# Nanobody mutations against an Elizabethkingia single-stranded DNA-binding protein

Target, single-stranded DNA-binding protein from Elizabethkingia: MEKTNRIYLSGEIIADVDFSCESCAIAWVKLETIDSFVDEAGEEYSTVQDHNLVAVGNIAEIFKNFLLKGMKIQVWGKLAYHSYKEGDKDLRHVSIHVEKVKY

Starting nanobody (VHH), numbered sequentially along the chain: QVQLVESGGGLVQAGGSLRLSCAASGSGFSEKILGWYRQAPGKQRELVAAILSSGNAGYADSVKGRFTISRDNAKNTVYLQMNSLKPGDTAVYYCNLLEVEDDKLYFYWGQGTQVTVSS

Modelled complex:
């Protein structure tokens, strides 16, 4: 069995694209997804999640120049975890490193 | 290789409306992403509105609810309908098009069209 780390998300950009490191060609995007399901009684439920996307290089330039809050996009990429300490706590930050975008 | 021709700018009273047009040359317009930027005197150029190849559109907070971007793929044209104009909307407006070919990005810009909103 091959080990893989692949993500597909379809969602809406819910915050302004962040370009705080202009010389690094890095962009940060917050993407909202909604999963809906219907139980056996026919009751409809949904789950809303916010995802931190990070893009570099060409994809960052696309994000910087054309993506705005409210747009719906499809992304493919991989999960990346960053561990750090805050006092005595070990914390993890997760992001999705974007490899492909469909507009 | 892609040429963009903007039109529709001019002088208008505050509260008025203008419609900008940008006609693009070349093939594959329906696959392109288009945007409108503006640059006021002494300020950095800013993205105002963009429309994806899917037809999904986005707007800067400063214009949301007043401006509408749209595209007509049969005419290779993108539009910016600007309603309830304010003096702060005075700027040169630029059409911008992104072409992706062989994993390279090509950004094309129009010449710009002046919009002046008088109080």
């Amino acid at each position: 069995m091959e080990k893989t780390n692949r993500i597909y998300l379809s969602g809406e950009i819910i915050a302004d694209v962040d370009f705080s490191c202009e010389s690094c060609a890095i962009a940060w995007v917050k993407l909202e997804t909604i999963d809906s399901f219907v139980d056996e009684a026919g009751e409809e439920y949904s789950t809303v999640q916010d995802h931190n996307l990070v893009a570099v290089g060409n994809i960052a330039e696309i994000f910087k120049n054309f993506l705005l809050k409210g747009m719906k996009i499809q992304v493919w990429g991989k999960l990346a975890y960053h561990s750090y300490k805050e006092g005595d706590k070990d914390l993890r930050h997760v992001s999705i490193h974007v490899e492909k975008v469909k507009y | 290789q892609v040429q963009l021709v903007e039109s529709g700018g001019g002088l208008v009273q505050a509260g008025g409306s203008l419609r900008l047009s940008c006609a693009a040359s070349g093939s594959g317009f329906s696959e392109k992403i288009l945007g409108w930027y503006r640059q006021a005197p002494g300020k950095q150029r800013e993205l105002v509105a963009a429309i994806l190849s899917s037809g999904n559109a986005g707007y800067a907070d400063s214009v949301k609810g007043r401006f509408t971007i749209s595209r007509d793929n049969a005419k290779n044209t993108v539009y910016l309908q600007m309603n309830s104009l304010k003096p702060g909307d005075t700027a040169v407006y630029y059409c911008n098009l992104l072409e992706v070919e062989d994993d390279k990005l090509y950004f094309y810009w129009g010449q710009g069209t002046q919009v002046t909103v008088s109080s």

All structures and binding changes are computed rather than measured, and reflect how a structure prediction model judges each variant's interface.

## CDR2 and CDR3 contacts

Step 1 introduces S53P in CDR2, and the model finds the variant about as likely to bind as the starting design. The serine hydrogen-bonds to the backbone of target Y103, whereas proline packs against that residue, and binder L105 picks up a contact with target E61. The new packing may offset the lost bonds. The starting design remains the running best.

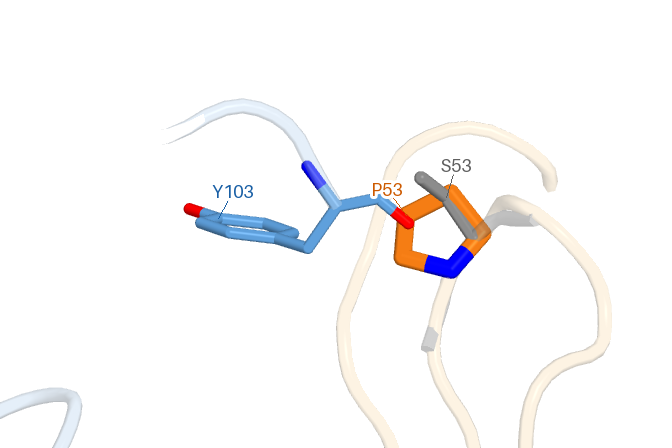
S53P beside target Y103, with the old side chain gray, the new one orange and the target's residues blue. Dashes in these pictures mark polar contacts in a single prediction; the description keeps to bonds found in a majority of the models.

Step 2, V100I in CDR3, makes the nanobody more likely to bind, by the model, and becomes the running best. Valine has no steady target contact, while the longer isoleucine just reaches target I62. This modest hydrophobic contact may explain the gain, which comes even though binder S53 loses its main-chain hydrogen bond with target Y103.

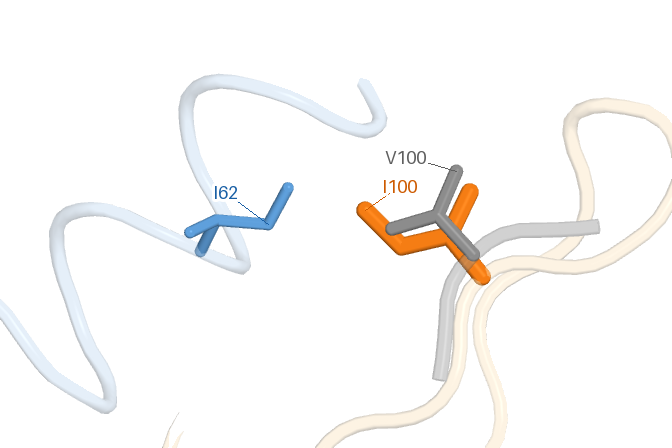
V100I near target I62.

In step 3, L105F in CDR3 lowers the predicted likelihood of binding and is dropped. Phenylalanine lies against target N58 and I62, as leucine does. Binder N56 gains a hydrogen bond to the backbone of target K72, but binder D103 loses its backbone hydrogen bond to target N58, suggesting that the ring shifts the loop.

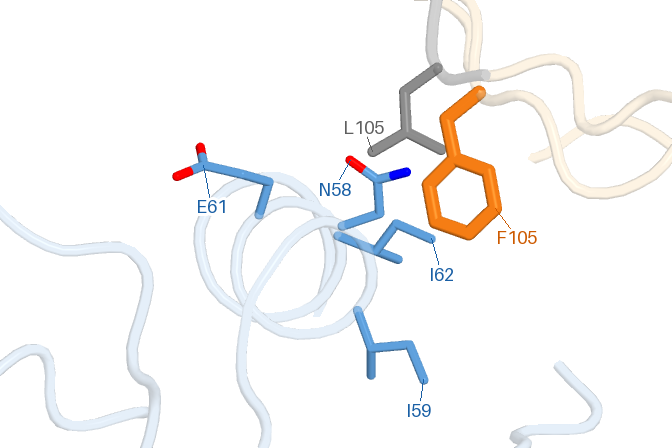
L105F with target N58, I59, E61 and I62.

With F107H in CDR3, step 4 is far less likely to bind, by the model, and is discarded. The phenylalanine rests on target N65 and F66, and the variant cannot be placed on the target with confidence. A smaller, more polar ring is probably a poor partner for the aromatic target F66.

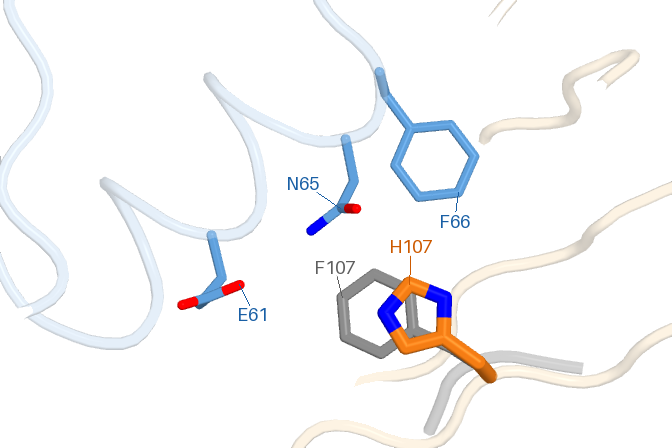
F107H with target E61, N65 and F66.

Step 5 tests S54L in CDR2, which the model considers far less likely to bind. The serine hydrogen-bonds to the backbone of target Y103 through both its main chain and its hydroxyl. Leucine is bulkier and has no hydroxyl, which may be why no reliable pose emerges. S54 stays.

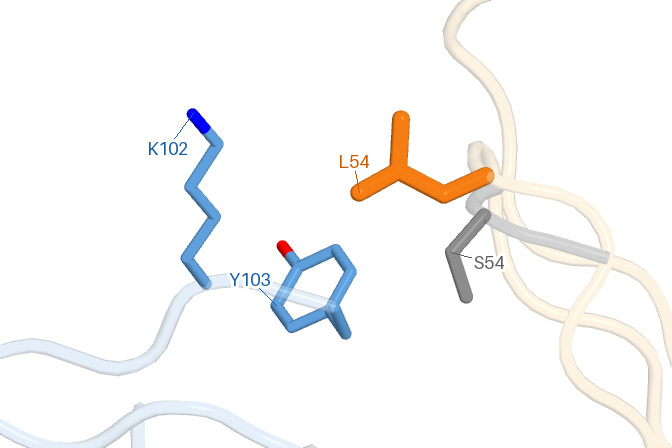
S54L beside target K102 and Y103.

## CDR1 and the CDR2 loop

Step 6, L34D in CDR1, leaves the predicted likelihood of binding about the same and is not adopted. Either side chain only grazes target F66. Elsewhere, binder S53 regains its main-chain bond with target Y103, and binder N56 contacts target M71 and bonds to the K72 backbone, while binder Y37 loses a hydrogen bond to target N65. These shifts may roughly cancel.

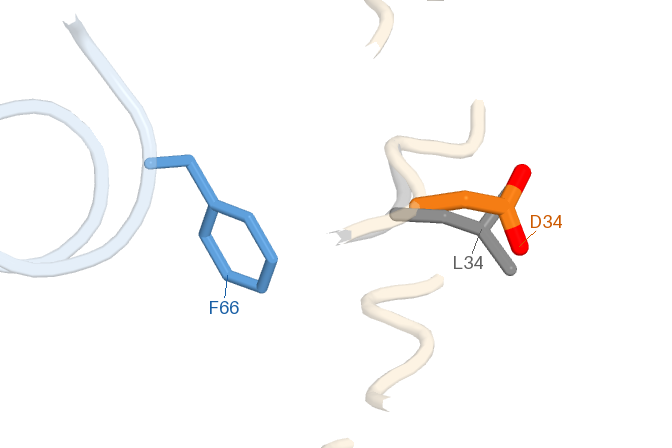
L34D near target F66.

Step 7 combines G35A in CDR1 with A57L in CDR2, and the pair is far less likely to bind, by the model. Alanine at 35 packs against target F66, which glycine only brushes. Position 57 keeps a faint contact with target M71 and loses one with G70, while binder N56 bonds to the target K72 backbone. Crowding is possible, but the contacts do not explain the drop or single out either mutation. Neither is kept.

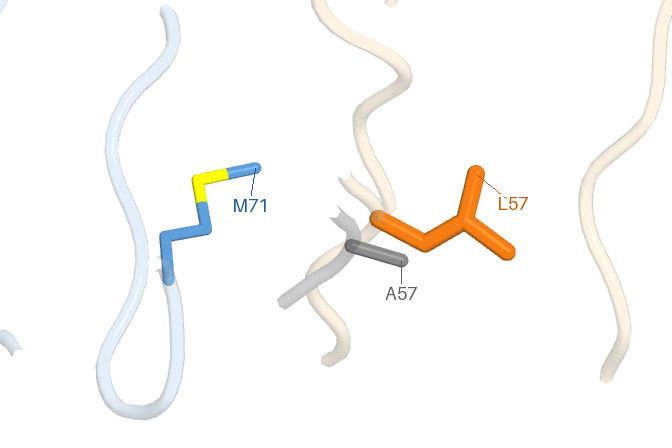
A57L near target M71.

For step 8, I33S in CDR1, the model makes binding far less likely. Isoleucine packs against target F66 and Y103, and with serine the complex has no dependable pose. A small polar side chain presumably leaves these aromatic rings poorly covered. The running best is unchanged.

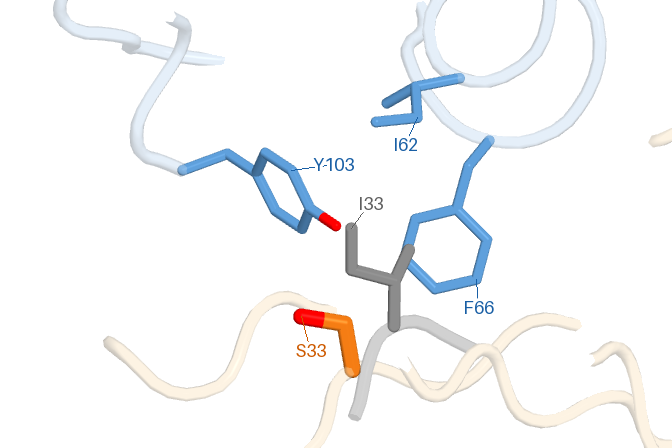
I33S with target I62, F66 and Y103.

Step 9 places S54V in CDR2 and is far less likely to bind, by the model, so it is set aside. Both hydrogen bonds to target Y103 disappear, and valine makes no steady contact in their place. A new bond from binder N56 to the target K72 backbone does not compensate. Together with S54L, this suggests that the site needs serine's hydroxyl, its compact shape, or both.

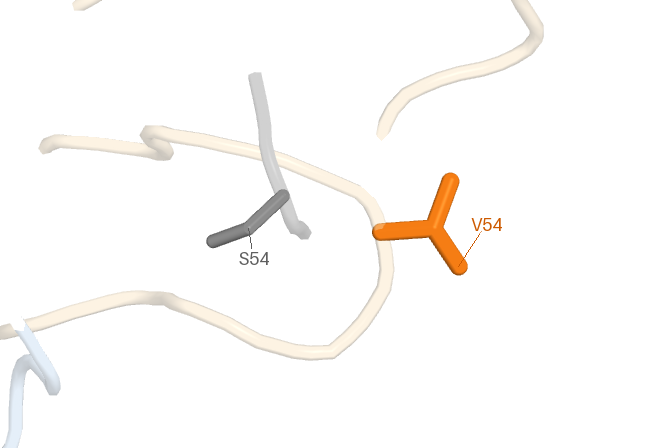
S54V, with the old binder laid onto the new pose and no target residue close enough to be drawn.

## Facing target residues 58 to 72

In step 10, I100Y in CDR3 makes binding less likely in the model, and isoleucine is retained. Tyrosine lies against target N58 and I62, going well beyond isoleucine's light touch on I62. Binder S53, N56 and L105 also gain contacts, while binder Y37 loses a hydrogen bond to target N65. The large ring may nudge the binder out of position, so added contact is not necessarily a benefit.

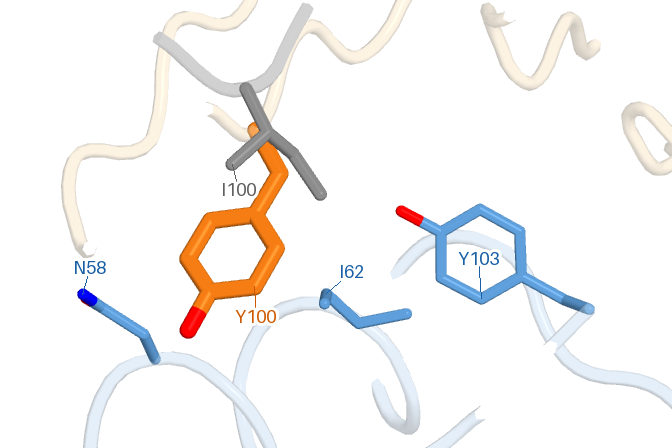
I100Y with target N58, I62 and Y103.

Step 11, G58V in CDR2, is rejected as far less likely to bind, by the model. The glycine sits lightly against target L68, K69 and M71, and the valine variant has no trustworthy pose. The target loop probably passes too close to leave room for a branched side chain.

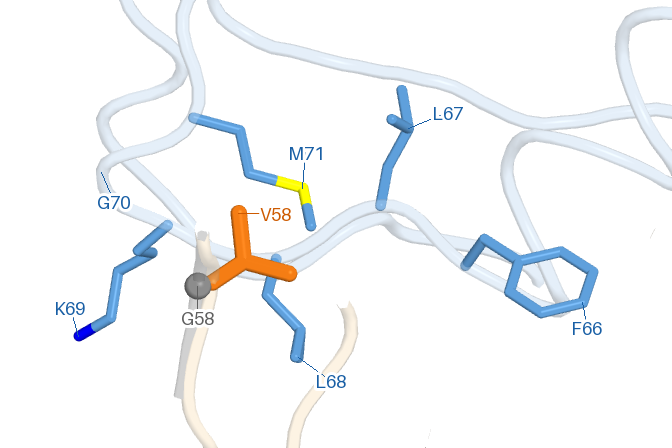
G58V with target residues F66 through M71, the variant laid onto the earlier design's pose.

L105W in CDR3 is step 12, and it sharply reduces the predicted likelihood of binding. Leucine fits against target N58 and I62, but with tryptophan the model cannot settle on a pose. Since phenylalanine is also unfavorable here, and tryptophan more so, the site appears to suit leucine better than large rings. L105 is retained.

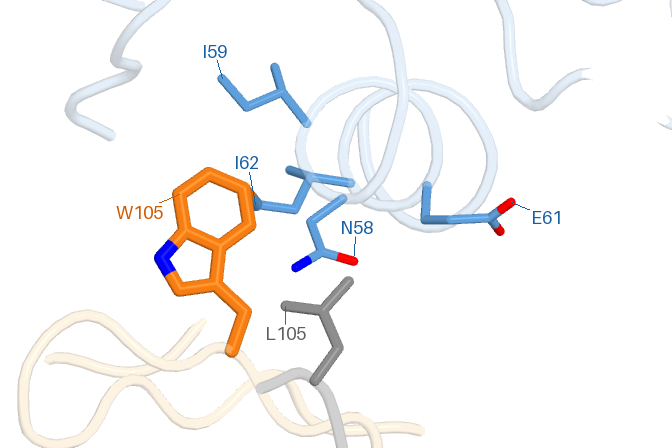
L105W with target N58, I59, E61 and I62.

Step 13 introduces N56S in CDR2, which is more likely to bind, by the model, and joins V100I in the running best. Asparagine packs against target K72, whereas serine hydrogen-bonds to its backbone, and binder S53 recovers its main-chain bond with target Y103. Asparagine makes a similar bond to target K72 in several unimproved variants, so the bond alone may not account for the gain. The shorter serine may form it with less strain.

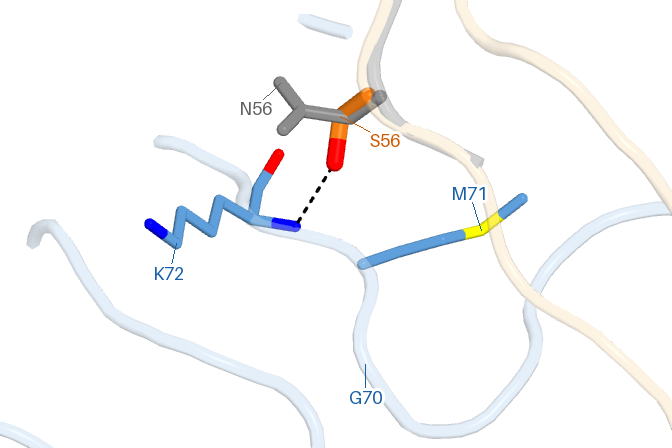
N56S with target G70, M71 and K72.

## Around target F66 and Y103

Step 14, I33P in CDR1, is far less likely to bind according to the model and is not carried forward. Proline still contacts target F66 and Y103, but binder S54 loses its side-chain hydrogen bond to the Y103 backbone. The short, rigid ring may seat target Y103 differently, weakening a bond that the mutations at binder position 54 also suggest is important.

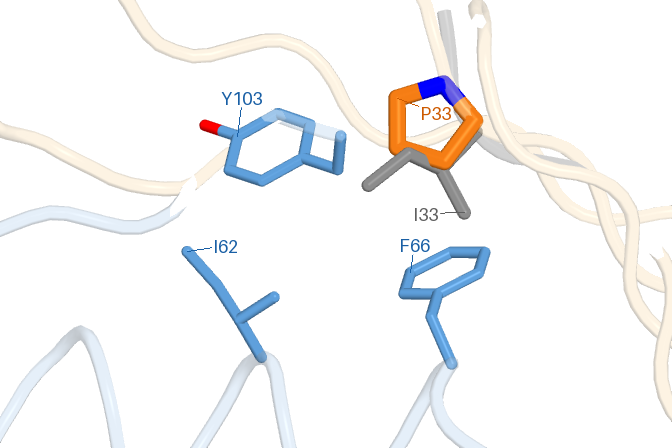
I33P with target I62, F66 and Y103.

Step 15 pairs I33F in CDR1 with S53P in CDR2. The model finds this variant more likely to bind, and both mutations enter the running best. Phenylalanine keeps the contacts with target F66 and Y103 and extends to I62, plausibly covering more of this hydrophobic patch. Proline again trades hydrogen bonding with target Y103 for packing. S53P alone is neutral in step 1, which hints at a role for F33, but that is a different background and I33F is never tested alone.

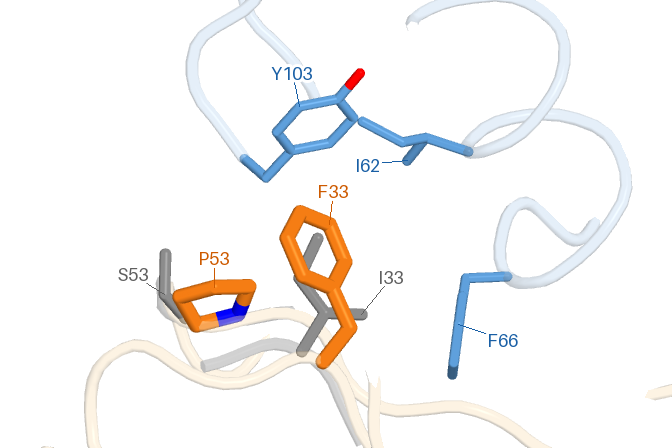
I33F and S53P with target I62, F66 and Y103.

In step 16, L52M in CDR2 and L105S in CDR3 together make binding far less likely, by the model, and both are dropped. Methionine preserves leucine's packing against target M71 and Y103. Serine at 105 loses target N58 and keeps only a faint contact with I62. That lost packing is a plausible cause, although the two mutations are not separated.

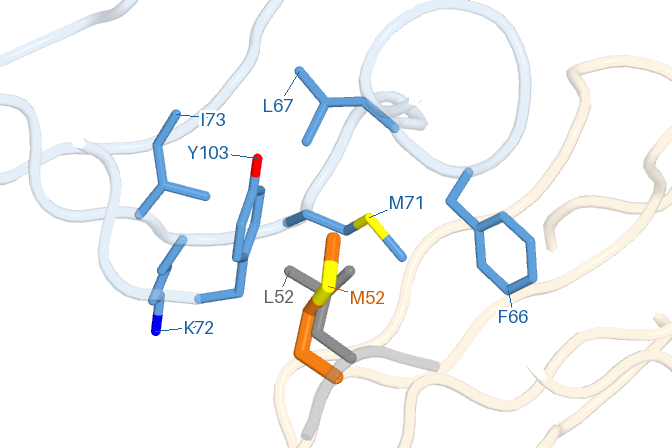
L52M with target F66, L67, M71, K72, I73 and Y103.

Step 17 combines S54W in CDR2 with L105H in CDR3, giving a variant that the model rates far less likely to bind. No reliable pose remains. Tryptophan removes the hydroxyl that bonds to target Y103, and histidine puts a polar ring where leucine meets target N58 and I62. Either could be responsible, and neither is kept.

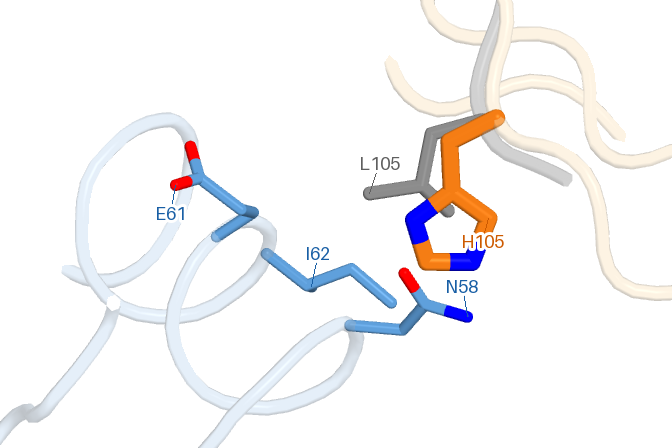
L105H with target N58, E61 and I62.

With G58F in CDR2, step 18 is far less likely to bind, by the model, and glycine stays. As with valine, the light contacts with target L68, K69 and M71 give way to an uncertain pose. The two results support the inference that this position has little room for a side chain.

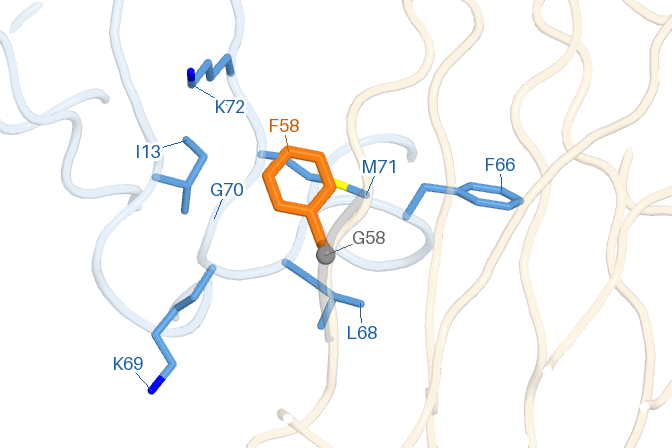
G58F with target I13, F66 and residues L68 through K72, the variant laid onto the earlier design's pose.

Step 19, L34Y in CDR1, is about as likely to bind as the running best, by the model, and is not adopted. Tyrosine, like leucine, only skims target F66, although binder L52 gains packing against target L67. With aspartate also neutral, this side chain seems to contribute little to the interface.

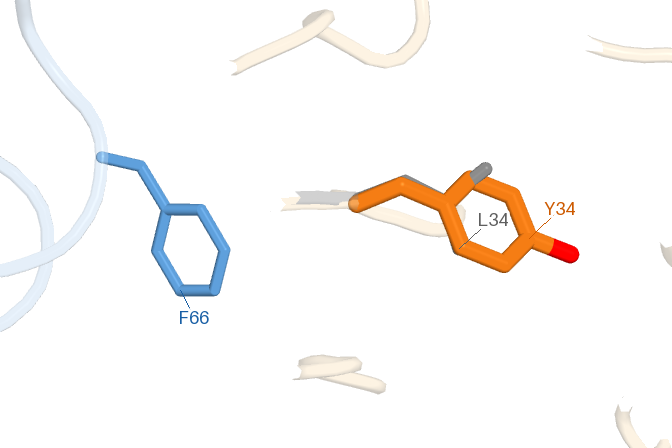
L34Y near target F66.

## The resulting complex

The best design overall comes from step 15 and carries I33F, S53P, N56S and V100I. By the model, it is far more likely to bind than the starting design, and its interface is predicted with confidence.

Final nanobody: QVQLVESGGGLVQAGGSLRLSCAASGSGFSEKFLGWYRQAPGKQRELVAAILPSGSAGYADSVKGRFTISRDNAKNTVYLQMNSLKPGDTAVYYCNLLEIEDDKLYFYWGQGTQVTVSS

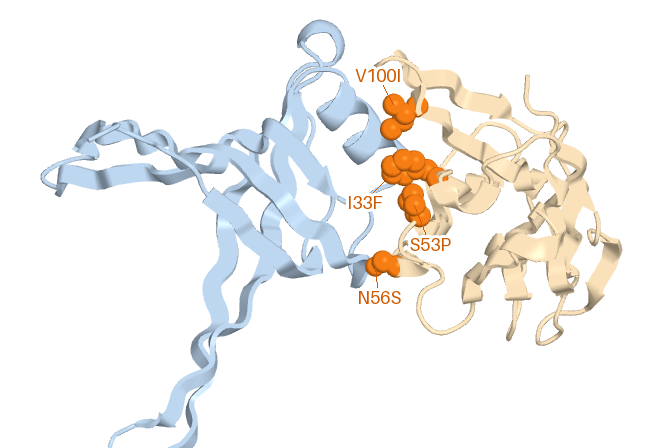
The whole final complex, with the target pale blue, the binder pale orange and the side chains that differ from the start as orange spheres.

## What the target wants from a binder

The predictions favor hydrophobic coverage of target I62, F66 and Y103. Binder F33 spans all three, while L47, A50, N96, L98 and F107 also surround target F66. Position 33 suits a sizeable hydrophobic side chain, and 107 prefers phenylalanine to histidine. Near target I62, medium aliphatic residues are favored: isoleucine at binder position 100 and leucine at 105.

In CDR2, the predictions favor serines at 54 and 56, which bond to the backbones of target Y103 and K72, and glycine at 58 beside the target loop. Binder L52 packs against target M71 and Y103, position 53 accepts serine or proline, and position 34 in CDR1 tolerates varied side chains. The hydrogen bonds from binder Y37 to target N65 and the salt bridge from binder D61 to target K69 are present in the final model, but neither binder residue is tested by mutation.

The predictions argue against serine or proline at binder position 33, hydrophobic or bulky replacements at 54 and 58, and large rings at 100 and 105, even where they add contact.